# Tuning an antibody Fv against a streptococcal TlpA family reductase

The target is a TlpA family protein disulfide reductase from Streptococcus, possibly a single domain of it: MLTSNEGAQVQLSDYKFRPKVVVFWASWCPDCQKELPIIQRLYDKYQDKVDFFMVDIVDGERETLETSHQFLRNQGFTFPVYIDQDLQAFKFFDVKAIPTIFIVDKDGIVKQIYVEQGSEEILSKDLKQLIND

The starting binder is an antibody Fv with heavy and light variable domains: VH: EVQLQESGPSLVKPSQTLSLTCSVTGDSITRGMWSWIRKFPGNKLEYMGYINGDGNTYYHPSLKSRISITRDTSKNQHYLQLSSVTTEDTATYYCANLRQHYWGEGTLVTVSA VL: DIVLTQSPATLSVTPGDSVSLSCRASQSVKDELHWYQQKSHESPRLLIKYADILASGIPSRFSGSGSGTDFTLSINSVETEDFGMYFCQQPKAQPVTFGGGTKLEIK

This is the structural model for those sequences.
Amino acid sequence: MLTSNEGAQVQLSDYKFRPKVVVFWASWCPDCQKELPIIQRLYDKYQDKVDFFMVDIVDGERETLETSHQFLRNQGFTFPVYIDQDLQAFKFFDVKAIPTIFIVDKDGIVKQIYVEQGSEEILSKDLKQLIND
Amino acid sequence: EVQLQESGPSLVKPSQTLSLTCSVTGDSITRGMWSWIRKFPGNKLEYMGYINGDGNTYYHPSLKSRISITRDTSKNQHYLQLSSVTTEDTATYYCANLRQHYWGEGTLVTVSA
Amino acid sequence: DIVLTQSPATLSVTPGDSVSLSCRASQSVKDELHWYQQKSHESPRLLIKYADILASGIPSRFSGSGSGTDFTLSINSVETEDFGMYFCQQPKAQPVTFGGGTKLEIK
């Protein structure tokens, strides 16, 4: 269960017919700051064929809605951002570090996991392969 | 569905200011980049500039002295003003989000005495 | 400014023909080259993004190829609704620029 920036509740299981990219991040994270521009380019290329879930780890201390919104506005990102309520998705995906990127096929099967690493070339290859499946 | 619609006068006299409105539905102008493009007779397209979601602007250098792009986030609208127009500014004006590839329907503005 | 040069300026064909349209950039735009179709009295319609990615809702008879400075839009078996103007566009460097267009017309 995720909450969009507009407050709508969404479930990943509702997105059954397309490959998915799920990214766990926070605005204060230096590795996230390097990775998010790469994800934005992938979003620009594949948004009409791949669902993107940019999950912001908002703990109310180091990452707040205000710090997140400020960061997103300053960066000019357009990918959809979601809030992980009570860290349910974080725990469900067993995330240990950020950024963590899950490449998920149309049937909901995780095909690749990238922790703190993910070049545009590697991620593009994964997405192209899944789109063609 | 995101939709963009241009509105404003279709006829402007030389030396006046051309003013157009872009109304956006289905997405918020507080995100992304919102552009103006014009198409001259003869099918030449010219990029004019943008306003992005945080209100920062870019203007094509050839227009910088005459162009202003502003917005009203409460109305979800952005605006083009082009001052000191001449007949060479006669064109179809489009608002667009080129990053997500949304275009308005376009509005023909004729500059004529 | 990055200049986009499209050729030919006009291409006269019969429905069913296959055609290729060229766009050449004055400096590398890598894969950042988009193709639009514009019919009379309509706004531009995205066909191909990032050189070779088919836009949503566009028939598979359209395809794109190229990188760097040389790009091609291909239409396999032209249909009557395909006649109109085709523009390439680069967003890599400001200002954004467009090609001069190729008119696809019935022979």
């Amino acid at each position: 269960m995720l909450t969009s920036n507009e407050g709508a509740q969404v479930q990943l299981s509702d997105y059954k017919f397309r490959p998915k990219v799920v990214v766990f991040w926070a605005s204060w994270c230096p590795d996230c700051q390097k990775e998010l521009p790469i994800i934005q380019r992938l979003y620009d290329k594949y948004q009409d064929k791949v669902d993107f879930f940019m999950v912001d780890i908002v703990d109310g201390e180091r990452e707040t809605l205000e710090t997140s919104h400020q960061f997103l506005r300053n960066q000019g990102f357009t990918f959809p951002v979601y809030i992980d309520q009570d860290l349910q998705a974080f725990k469900f995906f067993d995330v240990k570090a950020i950024p963590t990127i899950f490449i998920v096929d149309k049937d909901g099967i995780v095909k690749q996991i990238y922790v703190e690493q993910g070049s545009e070339e590697i991620l593009s290859k994964d997405l192209k392969q899944l789109i063609n499946d | 569905e995101v939709q963009l619609q241009e509105s404003g006068p279709s006829l402007v006299k030389p030396s006046q200011t051309l003013s157009l409105t872009c109304s956006v539905t289905g997405d918020s102008i507080t995100r992304g980049m919102w552009s103006w493009i014009r198409k001259f007779p003869g099918n030449k397209l010219e990029y004019m500039g943008y306003i992005n979601g945080d209100g920062n602007t870019y203007y094509h250098p050839s227009l910088k002295s005459r162009i202003s792009i502003t917005r009203d986030t409460s109305k979800n609208q952005h605006y083009l003003q082009l001052s000191s127009v001449t007949t060479e500014d006669t064109a179809t004006y489009y608002c667009a989000n080129l990053r997500q590839h949304y275009w308005g329907e376009g509005t023909l503005v004729t500059v004529s005495a | 400014d990055i200049v986009l040069t499209q050729s030919p300026a006009t291409l006269s064909v019969t429905p069913g023909d296959s055609v290729s349209l060229s766009c050449r950039a004055s400096q590398s735009v890598k894969d950042e080259l988009h193709w639009y179709q514009q019919k009379s009295h309509e706004s531009p319609r995205l066909l191909i993004k990032y050189a070779d990615i088919l836009a949503s809702g566009i028939p598979s008879r359209f395809s794109g190829s190229g990188s760097g400075t040389d790009f091609t839009l291909s239409i396999n078996s032209v249909e009557t609704e395909d006649f109109g103007m085709y523009f390439c566009q680069q967003p890599k460097a400001q200002p954004v620029t467009f090609g001069g267009g190729t008119k696809l017309e019935i022979k």

Binder residues carry the prefix H: (heavy) or L: (light), and unprefixed residues belong to the target. Numbering runs sequentially along each chain and follows no antibody scheme. Every structure and binding effect here is computed, and none is measured.

The site has two parts. One is a charged helical stretch with Q40, R41, D44, K45 and Y46, followed by the loop residue D48. The other is a helix end, R73 to Q75, running into a loop from G76 to F79.

At the start, the light chain covers the charged stretch, forming salt bridges with R41, K45 and D48 and resting against D44, K45 and Y46. In the heavy chain, H:R99 hydrogen-bonds to the backbone of G76. Each variant is built on the best design so far, called the reference, and compared with it.

## Variant 1: H:Q100->L

In this model, H:Q100->L appears to leave the binder no better or worse at binding the target. The CDR-H3 glutamine only grazes Y43 and Q47, and leucine grazes just Q47. Elsewhere, L:S56 gains a hydrogen bond to D48 while H:R99 loses its bond to the G76 backbone, changes that may offset each other. The starting design remains the reference.

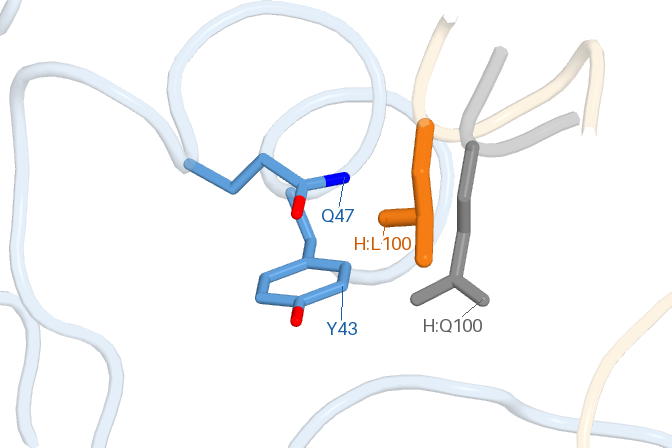
H:Q100->L beside Y43 and Q47, with the old side chain in gray, the new one in orange and target residues in blue. Only one of the repeated predictions is pictured each time, with dashes for its possible hydrogen bonds; some don't hold up in repeat predictions, and the text doesn't count them.

## Variant 2: H:R31->K/H:D54->Y

The paired mutation H:R31->K/H:D54->Y is predicted to weaken binding. In the reference, H:R31 in CDR-H1 brushes E6, and H:D54 in CDR-H2 brushes R73 and N74. The variant has no reliable pose from which to read new contacts. Lysine keeps the charge of arginine, while tyrosine adds a large ring that could crowd the helix end, but the two effects cannot be separated. Neither mutation is kept.

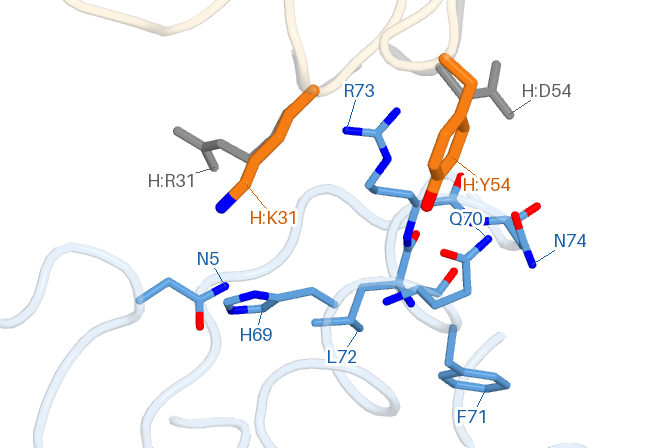
H:R31->K/H:D54->Y laid onto the earlier design's pose, with target residues including H69, Q70, R73 and N74.

## Variant 3: L:L54->K

If L:L54->K is introduced, the predicted verdict is essentially no change in binding. The CDR-L2 leucine makes only glancing contact with the target's D48 and K49. With lysine here, the binder's backbone hydrogen-bonds to the target's K49. That bond does not use the new charged group, which suggests that the side chain has little to do at this edge of the interface. The reference keeps leucine.

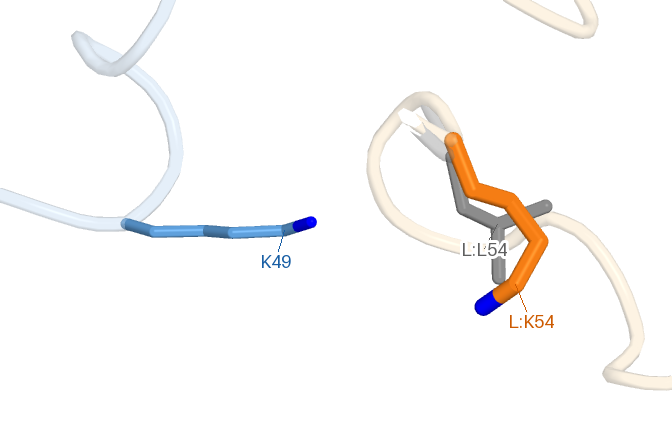
L:L54->K next to the target's K49.

## Variant 4: L:E32->K

Our calculations indicate that L:E32->K disfavors complex formation. The CDR-L1 glutamate forms a salt bridge with R41, whereas the lysine variant cannot be placed on the target with confidence. Reversing the charge probably turns attraction to the arginine into repulsion. Glutamate stays.

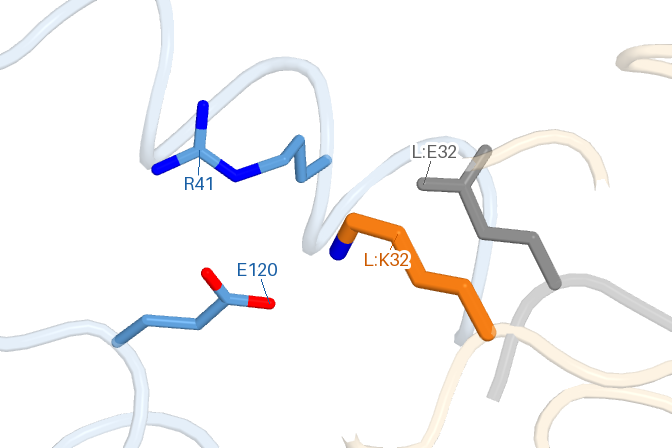
L:E32->K with R41 and E120.

## Variant 5: L:D31->R

For L:D31->R, predicted binding deteriorates relative to the reference. This aspartate, also in CDR-L1, makes salt bridges with both R41 and K45. With arginine, the binding geometry becomes uncertain. The likely cause is a long, positive side chain facing an already positive patch, which echoes the result next door. The mutation is dropped.

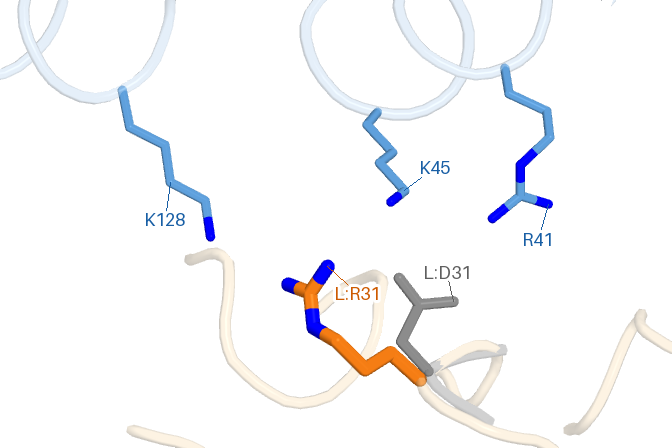
L:D31->R laid onto the earlier design's pose, near R41, K45 and K128.

## Variant 6: H:D54->G

With H:D54->G in place, binding is predicted to be stronger than for the reference. Aspartate only skims R73 and N74, while glycine makes a backbone-to-backbone hydrogen bond with R73. Other contacts appear as well: H:N52 hydrogen-bonds to the backbone of N74, H:R31 does the same with T78, and H:R99 settles against Q40.

Glycine has no side chain and can adopt backbone angles that other residues find costly. Either property could let CDR-H2 approach the helix end more closely and bring neighboring loops along. This variant becomes the reference.

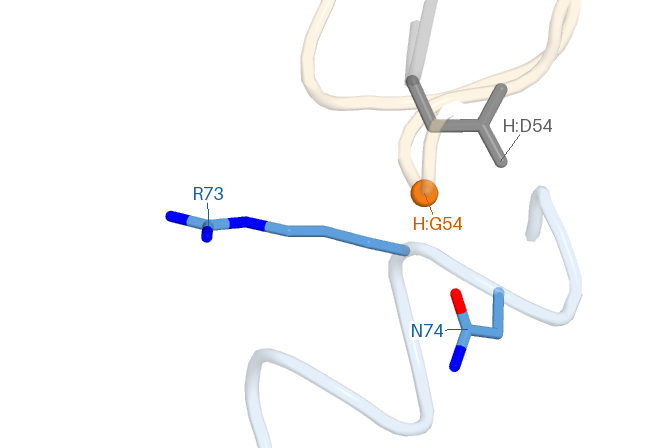
H:D54->G beside R73 and N74.

## Variant 7: H:G54->T

In the model, H:G54->T appears to make the binder far worse at binding the target. Glycine's backbone bond to R73 gives way to a complex with no dependable pose. Threonine branches right next to the backbone, so it plausibly obstructs the close approach or resists the shape the loop needs. Glycine is retained.

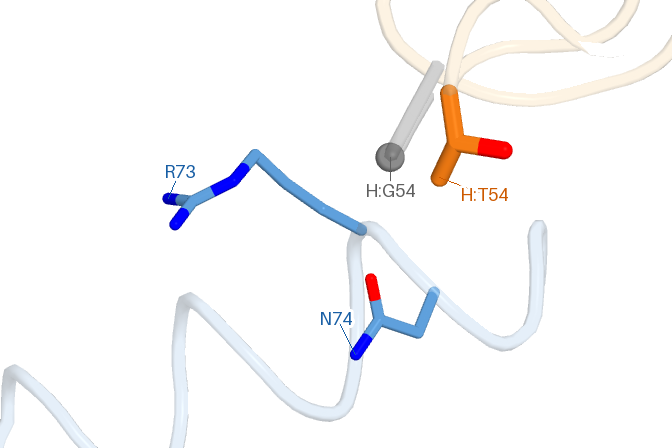
H:G54->T beside R73 and N74.

## Variant 8: H:N52->D

H:N52->D in the binder greatly weakens predicted binding. This CDR-H2 asparagine hydrogen-bonds to the backbone of N74, and the aspartate variant yields no trustworthy arrangement.

The side chains are almost the same shape, but asparagine can donate a hydrogen bond and charged aspartate cannot. The end of a helix typically exposes backbone carbonyls, so the mutation probably replaces their partner with a group that repels them. The reference is unchanged.

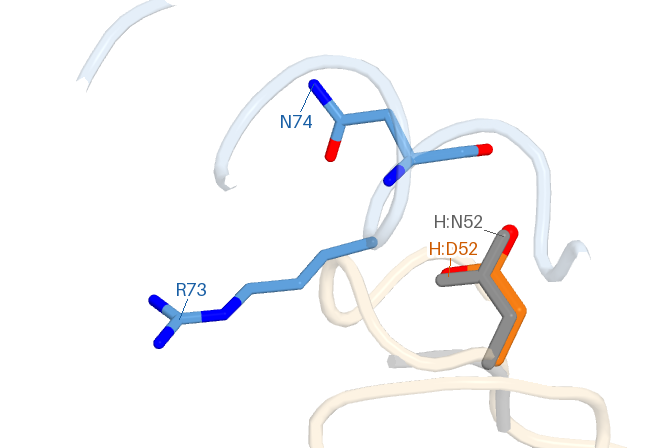
H:N52->D laid onto the earlier design's pose, with R73 and N74.

## Variant 9: H:G54->N

If H:G54->N is introduced, the expected result is a large impairment of binding. The reference pairs its backbone with that of R73 here, but with asparagine the model finds no convincing pose.

Asparagine is neutral and fairly tolerant of glycine-like turns, so the benefit of glycine is unlikely to come from removing aspartate's charge alone. A lack of room for a side chain would fit aspartate, threonine and asparagine alike, as well as the earlier pair containing tyrosine. Glycine stays.

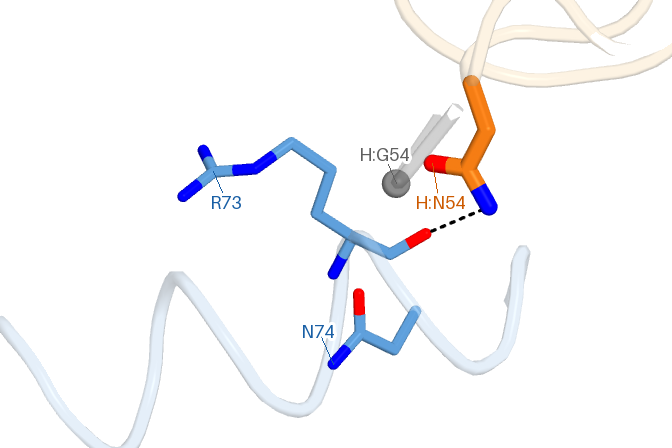
H:G54->N beside R73 and N74.

## Variant 10: H:R31->H/L:I53->N

The calculations indicate that H:R31->H/L:I53->N strongly disfavors complex formation. In the reference, H:R31 lies against T78 and hydrogen-bonds to its backbone, while L:I53 in CDR-L2 rests on K45. The variant's placement is too uncertain to assign contacts.

Histidine lacks arginine's reach, and polar asparagine is a poorer match than isoleucine for the hydrocarbon stem of a lysine. Either mutation, or both, could be responsible, and neither is carried forward.

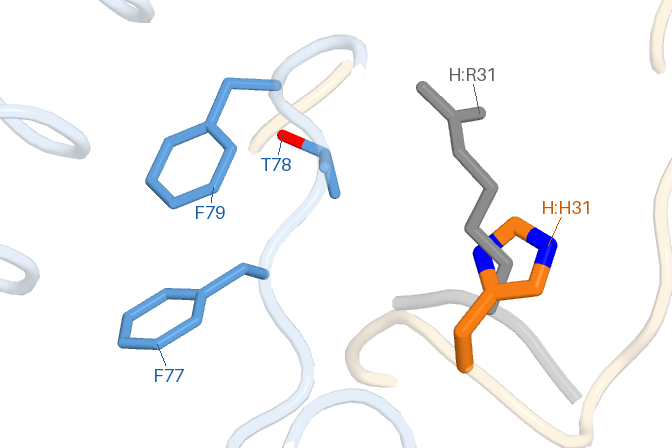
H:R31->H with F77, T78 and F79.

## Variant 11: H:M33->F

For H:M33->F, modelled binding improves over the reference. The CDR-H1 methionine hardly reaches G76, whereas phenylalanine packs against both Q75 and G76. A glycine leaves the target's backbone exposed, and a flat, rigid ring probably covers that surface better than a flexible chain does. This is the new reference, combining H:F33 with H:G54.

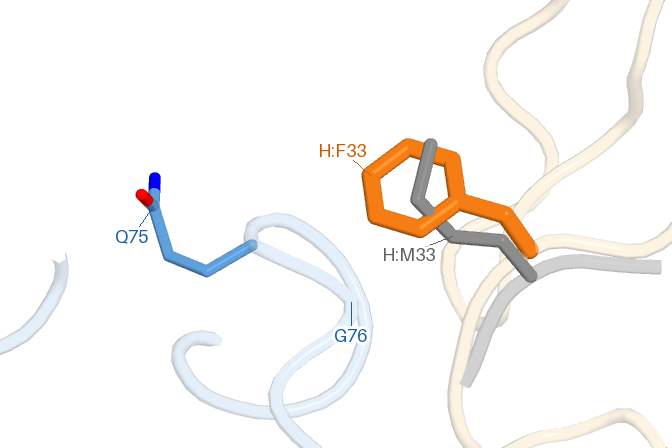
H:M33->F against Q75 and G76.

## Variant 12: H:T30->L/L:S56->Q

With H:T30->L/L:S56->Q in place, predicted binding is stronger than for the reference. In CDR-H1, threonine already leans on R73, and leucine keeps that contact, perhaps covering more of the arginine's stem. In CDR-L2, serine only just reaches D48, while the longer glutamine packs against it. Both changes are plausible contributors, but neither is tested alone. They go forward together in the new reference.

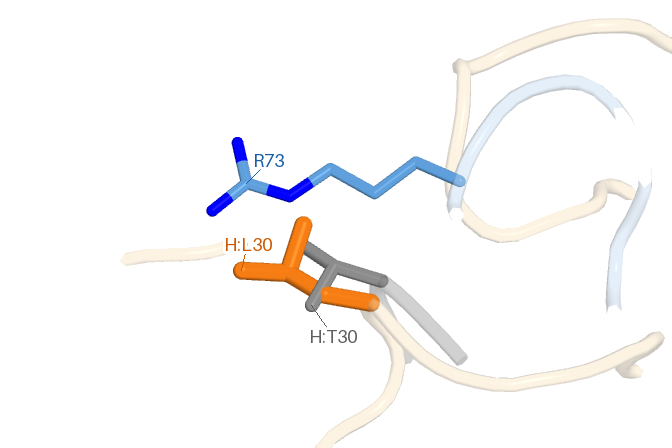
H:T30->L against R73.

## Variant 13: H:F33->T/L:K49->S

In this model, H:F33->T/L:K49->S appears to leave the binder worse at binding the target. Threonine retains only a faint touch on G76, where the ring had packed. The framework residue L:K49 forms a salt bridge with D48, lies against K45 and hydrogen-bonds to the backbones of D44 and K45. Serine holds none of these contacts.

The pose also shifts, and H:L30 comes away from R73. Shortening side chains at both parts of the site probably loosens the fit, though each mutation's share is unknown. Both are discarded.

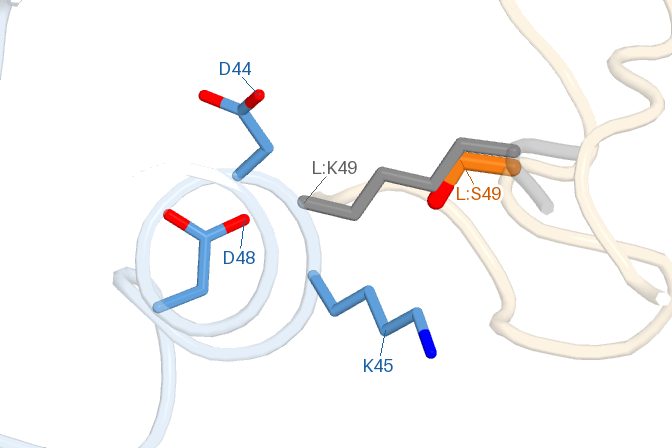
L:K49->S with D44, K45 and D48.

## Variant 14: L:P91->G/L:Q94->L

The pair L:P91->G/L:Q94->L leaves predicted binding about as it is. Neither CDR-L3 position makes lasting contact with the target before or after mutation, which likely explains the indifference. L:Y50 picks up a hydrogen bond to D44, with no clear overall benefit. The reference stands.

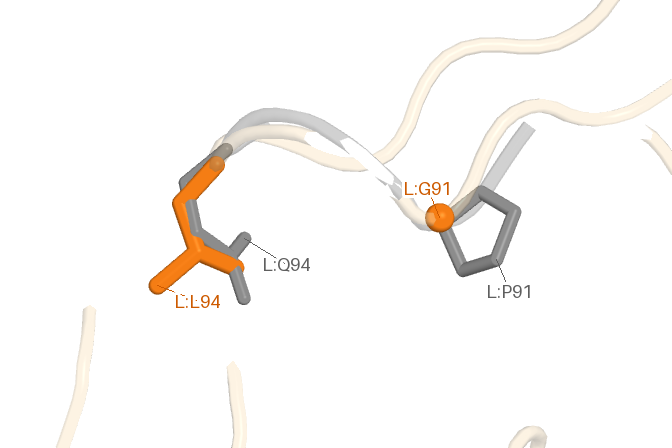
L:P91->G/L:Q94->L, with no target residue close enough to be drawn.

## The best design

The best design is variant 12, which carries H:T30->L/H:M33->F/H:D54->G/L:S56->Q relative to the start. It is predicted to bind far better than the starting Fv, and its modelled interface is confident.

Its sequence is: VH: EVQLQESGPSLVKPSQTLSLTCSVTGDSILRGFWSWIRKFPGNKLEYMGYINGGGNTYYHPSLKSRISITRDTSKNQHYLQLSSVTTEDTATYYCANLRQHYWGEGTLVTVSA VL: DIVLTQSPATLSVTPGDSVSLSCRASQSVKDELHWYQQKSHESPRLLIKYADILAQGIPSRFSGSGSGTDFTLSINSVETEDFGMYFCQQPKAQPVTFGGGTKLEIK

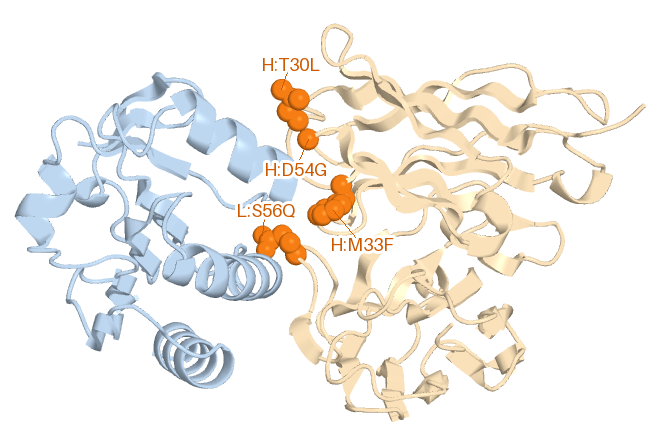
The whole final complex, with the target in pale blue, the binder in pale orange and side chains that differ from the start as orange spheres.

## What this target wants

From R73 to T78, the predictions favor a close fit to the target's backbone. That means glycine at H:54 to pair with R73, a neutral hydrogen-bond donor at H:52 for N74, and an aromatic ring at H:33 over G76. H:N56 also hydrogen-bonds to N74, and H:Q100 rests on T78. H:R31 reaching T78 and H:L30 lying on R73 suit the model too, although these positions are only ever changed in pairs. H:R99, never mutated, links the two parts of the site by bonding to the G76 backbone and forming a salt bridge with D44.

Along the charged helix, the predictions favor complementary charges backed by packing. Acidic residues are preferred at L:31 and L:32, though of the two only L:D31 keeps a salt bridge in the final model, with K45. L:K49 pairs with D48, L:Y50 and L:I53 cover K45, and L:Q56 reaches D48. The support for these last residues comes from contacts and paired mutations.

The predictions argue against a side chain at H:54, a negative charge at H:52, positive charges at L:31 or L:32, and shrinking H:33 and L:49 together. The mutations tried at H:100, L:54, L:91 and L:94 make little computed difference.